Client: The target is a DUF6894 domain-containing protein from Alphaproteobacteria, with this sequence: MPRYFFDTLNGEHVVDRDGEVLLDNESARQAAIRVVSELTPMKASHLWAGDDFKVVIRDENGIIGFLTVMATRIP

The binder starts as: MRVYRVRTRTGLPIIPLVDDSDPDDPRLIMIFEMEPGQPLPEDDEDVDFGIPDPRVRAAARELLRRFRRALQ

A model of the two together, with the target as the first chain:
């Protein structure tokens, strides 16, 4: 089972040094959604100001995907 | 909070989330999921998000436009 790492990018790069052993890439994408859910309340003021943030999904061989989080007002 | 699972016409998975906790300032949060080598979204494609509320659709189109610009 591969080890996956979930970095965050929000003007600075916060590297996940520990990672998590997960079944497959789909499991890693689900875990990244959890990371976004945990971070969004903490990043709310930046999101409302138009600053996005990203979660980068890496395995031992490189980047397998990323999530970009953005927000805007509903008119 | 309402959650819609939709794709752009080119198949980009997106996750729209409506935060209407403040009724005077409702917000749309969108999560775009991409993989390396995935084609960029088309600038001129009208996106059918499967979102019934036209105000939410307008906000979603704005975020898709912003996401396209950020990728360029």
């Amino acid at each position: 089972m591969p080890r996956y790492f979930f970095d965050t990018l929000n003007g600075e790069h916060v590297v996940d040094r520990d990672g998590e052993v997960l079944l497959d890439n789909e499991s890693a994408r689900q875990a990244a959604i959890r990371v976004v859910s945990e971070l969004t309340p903490m990043k709310a003021s930046h999101l409302w100001a138009g600053d996005d943030f990203k979660v980068v999904i890496r395995d031992e061989n490189g980047i397998i995907g990323f999530l970009t989080v953005m927000a805007t007002r509903i008119p | 909070m309402r959650v819609y699972r939709v794709r752009t016409r080119t198949g980009l998975p997106i996750i729209p989330l409506v935060d209407d906790s403040d009724p005077d300032d409702p917000r749309l949060i969108m999560i775009f999921e991409m993989e390396p080598g995935q084609p960029l979204p088309e600038d001129d494609e009208d996106v059918d998000f499967g979102i019934p509320d036209p105000r939410v659709r307008a906000a979603a189109r704005e975020l898709l436009r912003r996401f396209r610009r950020a990728l360029q």

Consultant: Every structure and effect on binding here is a computed prediction, not a measurement.

Client: Binder Met34 pairs backbones with target Phe66 and rests against it. Would methionine 34 to histidine make the complex more or less stable?

Consultant: About equally stable, as predicted, so the baseline stays. His34 keeps the backbone hydrogen bond, while binder Pro36 takes over the packing on target Phe66. The methionine side chain seems dispensable.

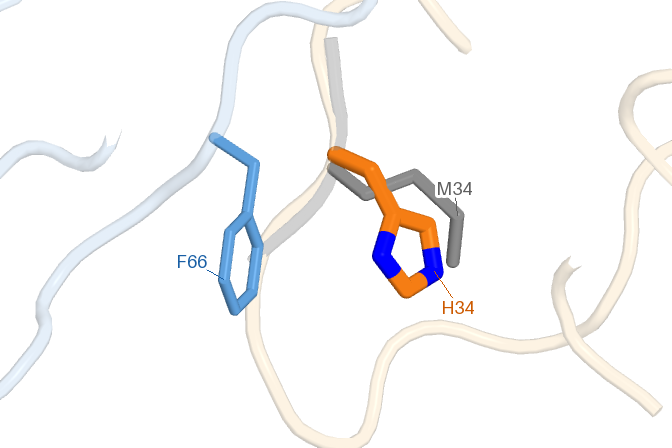
Methionine 34 to histidine beside target Phe66, with the old side chain gray, the new one orange and target residues blue. These views use one predicted model apiece and draw its polar contacts as dashes; the text follows the consensus of the predictions, so the two can differ.

Client: Binder Leu71, in the helix, has no consistent contact with the target. Verdict on leucine 71 to glutamate?

Consultant: Beneficial in the prediction, and it becomes the baseline. Glu71 forms a salt bridge with target Lys54, so the gain likely comes from placing a complementary charge at a previously idle position.

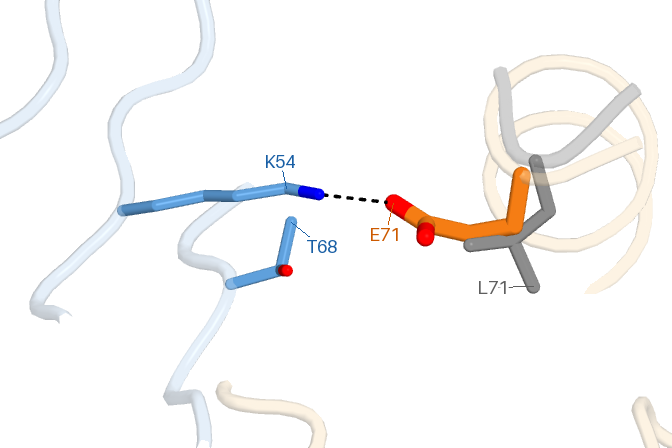
Leucine 71 to glutamate, with target Lys54 and Thr68.

Client: Binder Asp19 grazes target Trp48, binder Arg27 lies against target Trp48 and Arg73, and binder Val56 meets target Ile74. Is binding better or worse after aspartate 19 to glutamate, arginine 27 to glutamate and valine 56 to tryptophan?

Consultant: Worse, by the prediction, so all are dropped. Glu27 keeps only target Trp48, and Glu19 skims target Thr40. Trp56 touches target Ile74, but binder Val18 and Leu28 no longer do. Crowding is possible, though no single edit can be blamed.

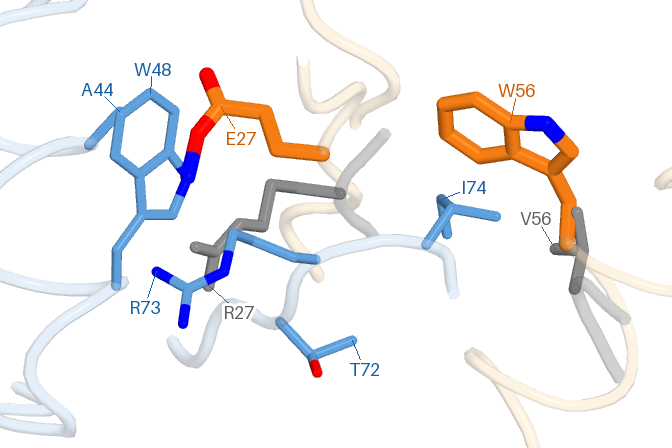
Arginine 27 to glutamate and valine 56 to tryptophan, with target Trp48, Arg73 and Ile74.

Client: Besides Arg27 on target Trp48 and Arg73, the binder has Ile31 on target Val36 and Leu67, and Glu35 salt-bridged to target Arg29. Claim: arginine 27 to phenylalanine, isoleucine 31 to tyrosine and glutamate 35 to serine together bind about like the baseline. True or false?

Consultant: False; predicted binding is worse, and the baseline stands. Phe27 adds target Thr72 and Tyr31 adds target Val69, but Ser35 cannot make the salt bridge. That loss may outweigh the extra packing, although the effects aren't separated.

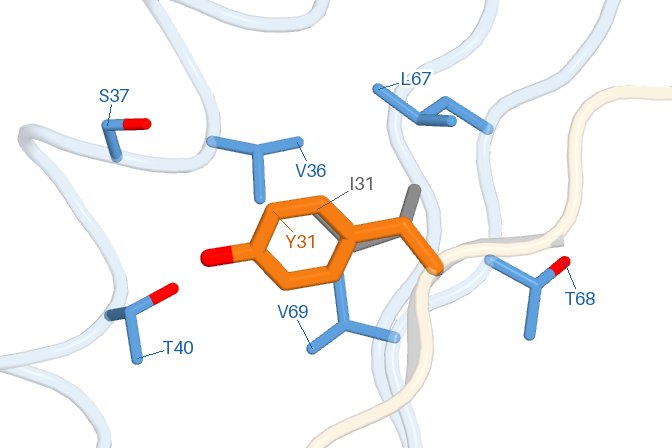
Isoleucine 31 to tyrosine, with target Val36, Leu67 and Val69.

Client: Binder Ala58 only brushes target Pro75. What would you expect from alanine 58 to isoleucine?

Consultant: Expect roughly unchanged binding, so it isn't kept. Ile58 does settle against Pro75, but that is the last residue of the target sequence and probably offers little grip.

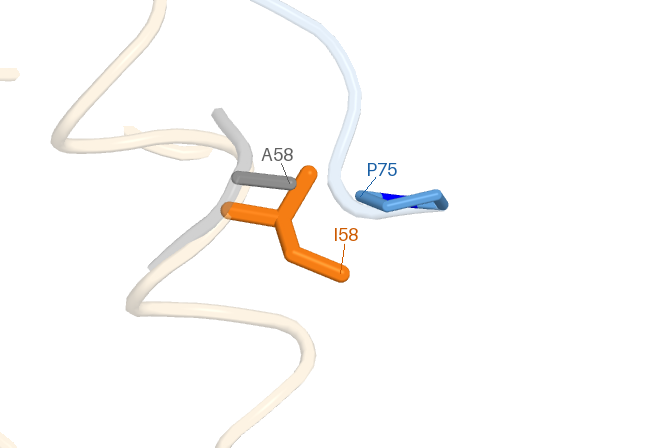
Alanine 58 to isoleucine, with target Pro75.

Client: Binder Arg5 skims target Glu26, Gln30 and Ile33, binder Arg55 skims target Ile74 and Pro75, and binder Val56 rests on Ile74. With arginine 5 to valine, arginine 55 to glutamate and valine 56 to asparagine, is the complex more or less stable?

Consultant: Much less stable, as computed, and the set is discarded. The binder has no reliable modelled position on the target, so there are no contacts to interpret. Losing positive charges or putting a polar group beside target Ile74 could each contribute.

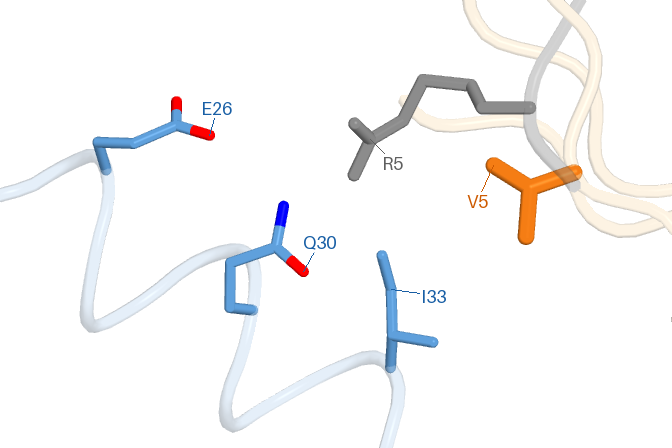
Arginine 5 to valine, with target Glu26, Gln30 and Ile33.

Client: Binder Pro26 both touches target Ile74 and shares a backbone hydrogen bond with it. Verdict on proline 26 to isoleucine?

Consultant: Predicted to be beneficial, giving a new baseline. Ile26 keeps both interactions. Binder Leu28, Phe32 and Arg55 gain packing on target Thr72, Thr68 and Ile74 respectively, while binder Val18, Asp24 and Arg27 give up some contact. Isoleucine suits a strand better than proline, which may help the paired strands settle.

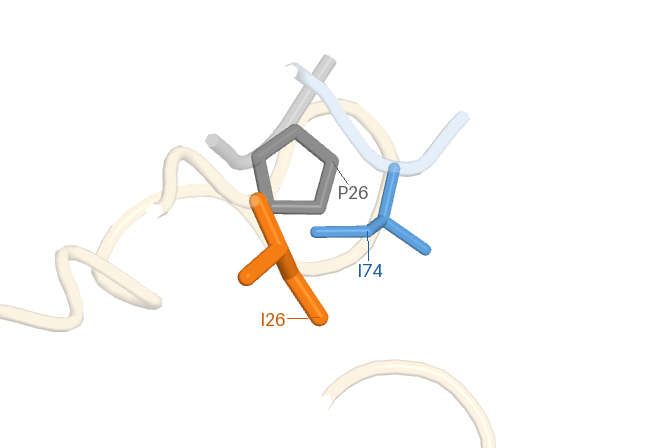
Proline 26 to isoleucine, with target Ile74.

Client: Binder Met30 pairs backbones with target Met70, binder Phe32 covers target Thr68 and Met70, and binder Pro36 meets target Ile63, Ile64 and Phe66. Better or worse after methionine 30 to tyrosine, phenylalanine 32 to histidine and proline 36 to isoleucine?

Consultant: Far worse in the prediction; none is retained. Tyr30 gains packing on target Met70, and Ile36 trades target Phe66 for a backbone bond to Ile64. His32 keeps its backbone bond but loses its packing. That is a plausible cause, though the other edits may share the blame.

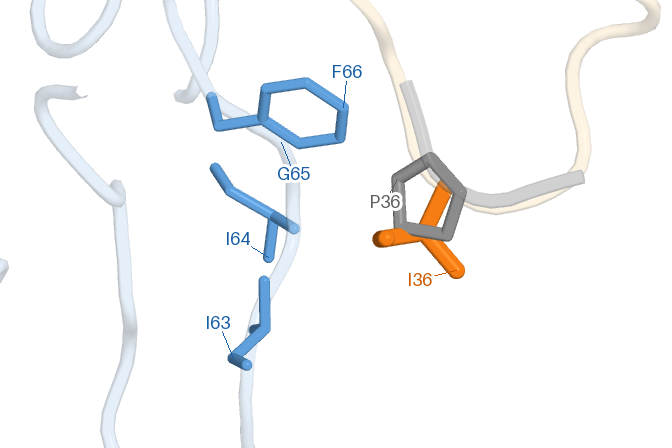
Proline 36 to isoleucine, with target Ile63, Ile64 and Phe66.

Client: In this baseline, binder Met34 has only its backbone bond to target Phe66. Claim: methionine 34 to histidine binds about equally here. True or false?

Consultant: True, about equally by the prediction, and the baseline is unchanged. His34 makes the same bond, which presumably depends little on the side chain.

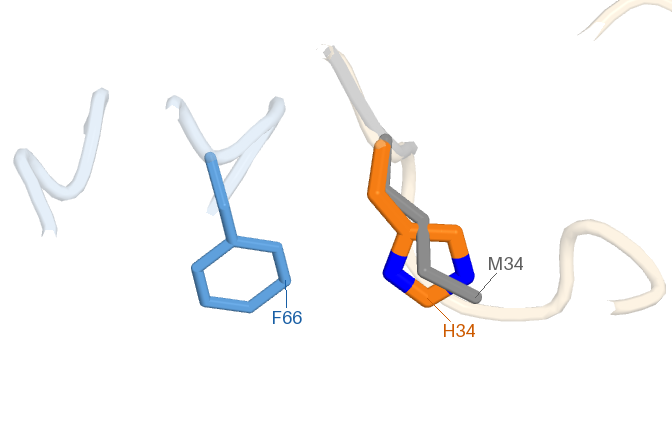
Methionine 34 to histidine, with target Phe66.

Client: Binder Leu28 pairs backbones with target Thr72 and leans on it. What would you expect from leucine 28 to threonine?

Consultant: Expect much weaker binding, so leucine stays. Thr28 keeps the hydrogen bond but loses the packing, and binder Phe32 and Val56 slip off target Thr68 and Ile74. A smaller, more polar side chain probably leaves this stretch underfilled.

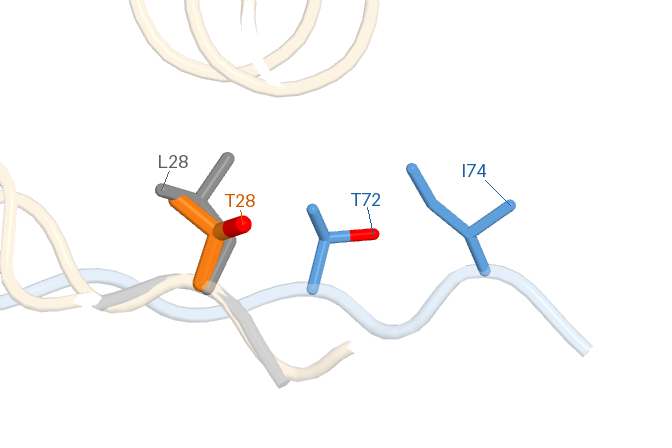
Leucine 28 to threonine, with target Thr72 and Ile74.

Client: Binder Met30 contributes a backbone bond to target Met70. Would methionine 30 to serine make the complex more or less stable?

Consultant: Less stable, as modelled, so it is dropped. The bond survives, and the contacts don't explain the decline. Methionine may support the binder's own packing.

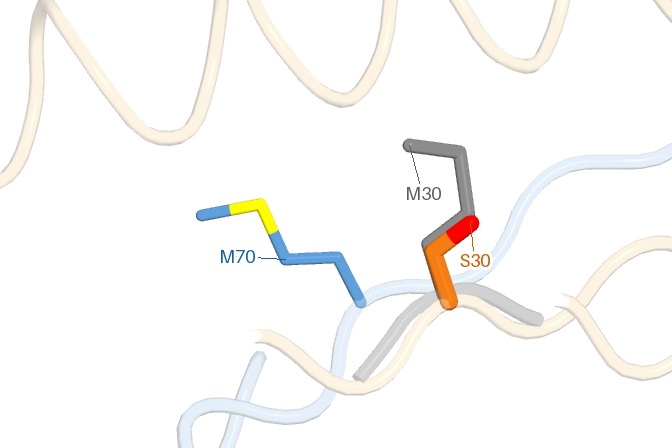
Methionine 30 to serine, with target Met70.

Client: Binder Arg27 lies on target Trp48, near the like-charged target Arg73. Binder Met34 pairs with target Phe66, and binder Val56 touches target Ile74. Verdict on arginine 27 to lysine, methionine 34 to histidine and valine 56 to alanine?

Consultant: Beneficial, as predicted, and all three enter the baseline. Lys27 rests against both target Trp48 and Arg73, His34 keeps the backbone bond, and Ala56 only grazes target Ile74. Since His34 alone was neutral, the gain probably involves position 27, 56 or both.

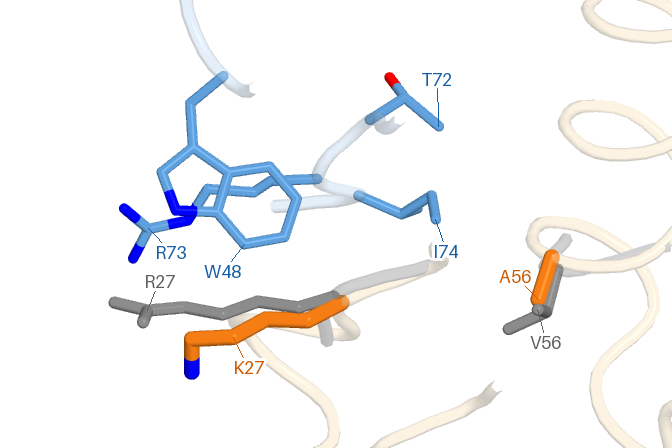
Arginine 27 to lysine and valine 56 to alanine, with target Trp48, Arg73 and Ile74.

Client: Binder Lys27 touches target Trp48 and Arg73, whose positive charge it shares. Better or worse after lysine 27 to glutamate?

Consultant: Far worse, the prediction says, so lysine remains. Glu27 keeps Trp48 but loses Arg73 instead of forming a salt bridge with it. A new bridge from binder Glu33 to target Arg29 doesn't compensate. A long, positive side chain may suit the tryptophan ring, or offset the binder's acidic loop nearby.

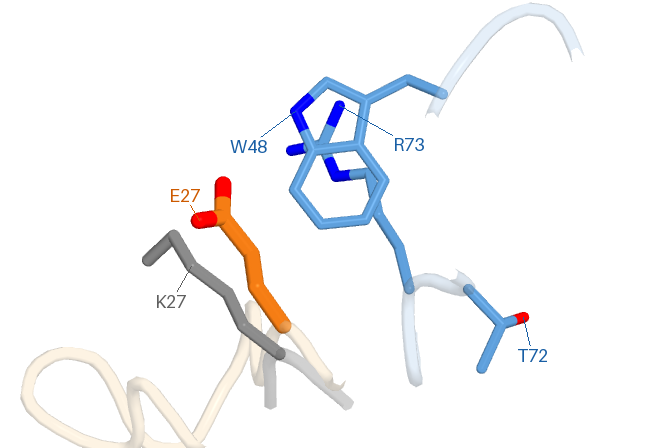
Lysine 27 to glutamate, with target Trp48, Thr72 and Arg73.

Client: Binder Asp25 forms a salt bridge with target Arg73. Claim: aspartate 25 to phenylalanine binds about like the baseline. True or false?

Consultant: False; it is predicted to bind far worse and is set aside. Phe25 lies against target Arg73, but the bridge is gone and binder Lys27 loses that contact too. The aspartate likely holds the arginine in place and makes the neighboring lysine tolerable.

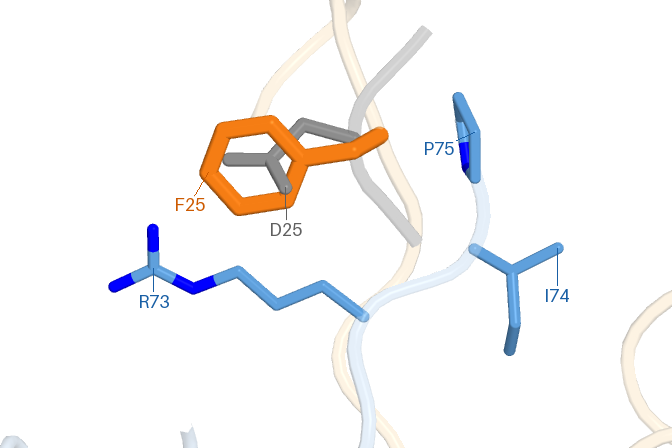
Aspartate 25 to phenylalanine, with target Arg73, Ile74 and Pro75.

Client: Binder Arg66 bridges to target Asp52 and rests on target Met70. What would you expect from arginine 66 to glutamate?

Consultant: Expect weaker binding, likely, so arginine stays. Glu66 still touches target Met70, but binder Phe67 no longer does. Replacing attraction to target Asp52 with repulsion is the probable cause.

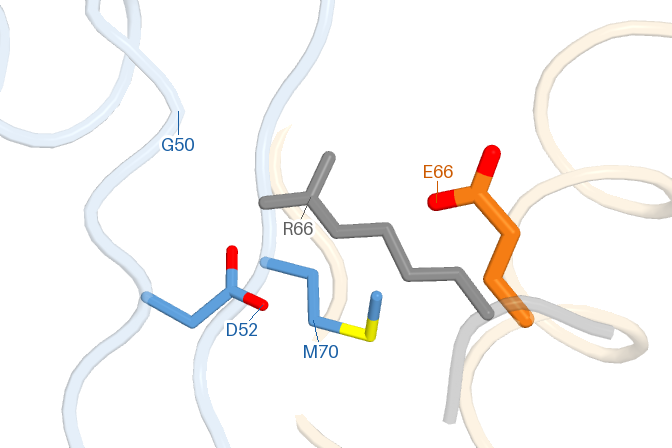
Arginine 66 to glutamate, with target Asp52 and Met70.

Client: Binder Asp24, in a loop, only skims target Ile74 and Pro75. Would aspartate 24 to valine make the complex more or less stable?

Consultant: Much less stable in the prediction, and it isn't kept. Val24 sits just as lightly there, while binder Phe32 loses its packing on target Thr68. The local contacts don't explain so large a drop; aspartate may shape the loop.

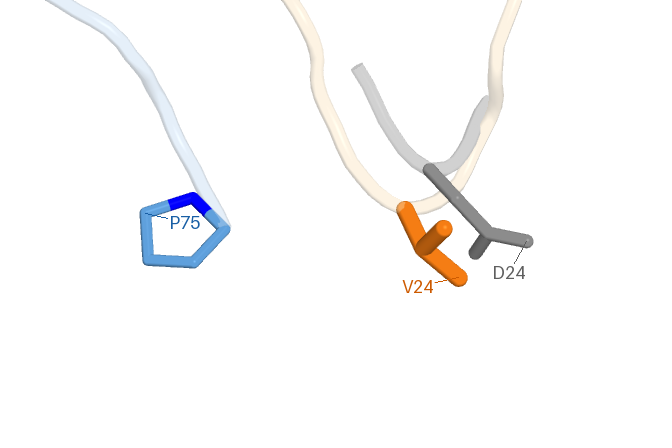
Aspartate 24 to valine, with target Pro75.

Client: Binder Phe32 pairs backbones with target Thr68 and covers both Thr68 and Met70. Verdict on phenylalanine 32 to glutamate?

Consultant: Strongly detrimental, as computed, so phenylalanine stays. No dependable bound arrangement emerges. A charge probably cannot replace the ring on this largely nonpolar patch, which also fits the variant containing His32.

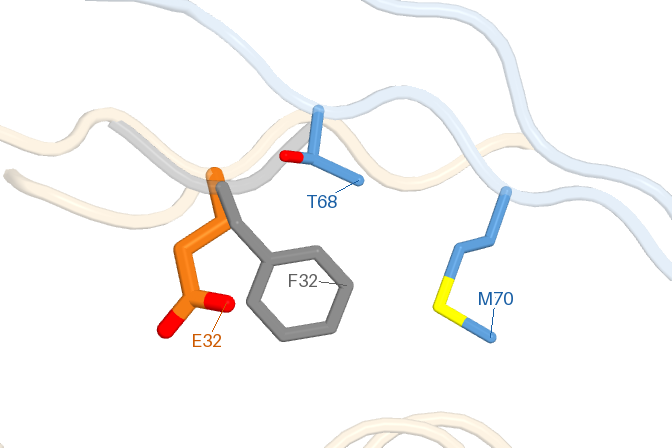
Phenylalanine 32 to glutamate, with target Thr68 and Met70.

Client: Back to binder Asp24 and its light touch on target Ile74 and Pro75. Better or worse after aspartate 24 to asparagine?

Consultant: Predicted to be worse, though less so than valine, and the baseline holds. Asn24 makes the same slight contact, and binder Phe32 again loses its packing on target Thr68. Asparagine preserves the shape but not the charge, suggesting that both matter.

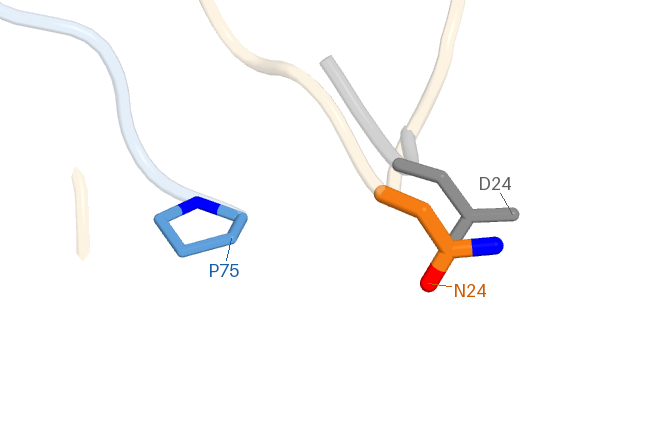
Aspartate 24 to asparagine, with target Pro75.

Client: Binder Arg5 just brushes target Gln30 and Ile33. Claim: arginine 5 to serine binds about like the baseline. True or false?

Consultant: False; modelled binding is far worse, so arginine stays. Ser5 has no consistent contact with the target. Losing such faint contacts hardly explains the drop, so arginine may support the binder's fold or charge balance. The variant containing Val5 also fared badly.

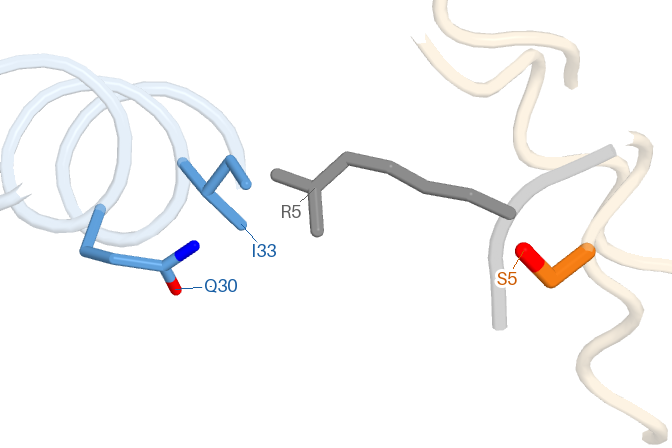
Arginine 5 to serine, with target Gln30 and Ile33.

Client: Which design comes out best overall?

Consultant: The one carrying leucine 71 to glutamate, proline 26 to isoleucine, arginine 27 to lysine, methionine 34 to histidine and valine 56 to alanine. It is predicted to bind far better than the starting design, with a confidently modelled interface. Its sequence is: MRVYRVRTRTGLPIIPLVDDSDPDDIKLIMIFEHEPGQPLPEDDEDVDFGIPDPRARAAARELLRRFRRAEQ

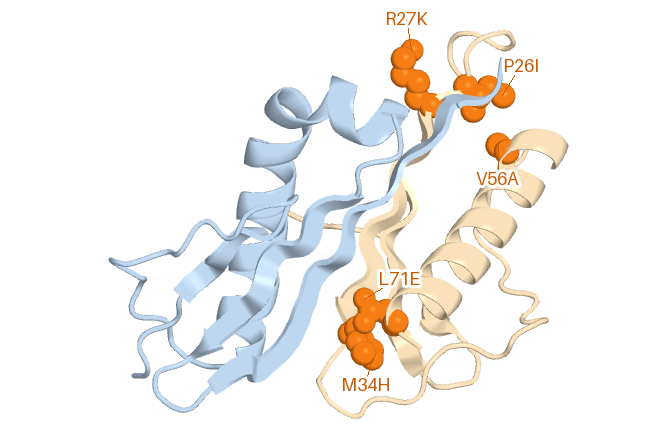
The whole final complex, with the target pale blue, the binder pale orange and side chains that differ from the start as orange spheres.

Client: What does this target want from a binder?

Consultant: The predictions favor a binder strand, residues 26 to 34, whose backbone pairs with the target strand from Ile74 back to Phe66. It does best with hydrophobic side chains: isoleucine at 26 on target Ile74, leucine at 28 on target Thr72, methionine at 30, and phenylalanine at 32 over target Thr68 and Met70. Position 34 accepts methionine or histidine. Binder Leu63 and Phe67 add cover from the helix, though neither was varied.

Around that core, they favor matched charges: binder Asp25 with target Arg73, binder Arg66 with target Asp52, and binder Glu71 with target Lys54. Binder Glu35 also pairs with target Arg29, but was never changed alone. Position 27, beside target Trp48, does best with a long, positive side chain.

The predictions argue against small or polar replacements at binder positions 28, 30 and 32, broken salt bridges, and glutamate at 27, however inviting target Arg73 looks. Extra bulk against target Pro75 brings no predicted gain, and binder Arg5 and Asp24 are best kept despite their faint contact with the target.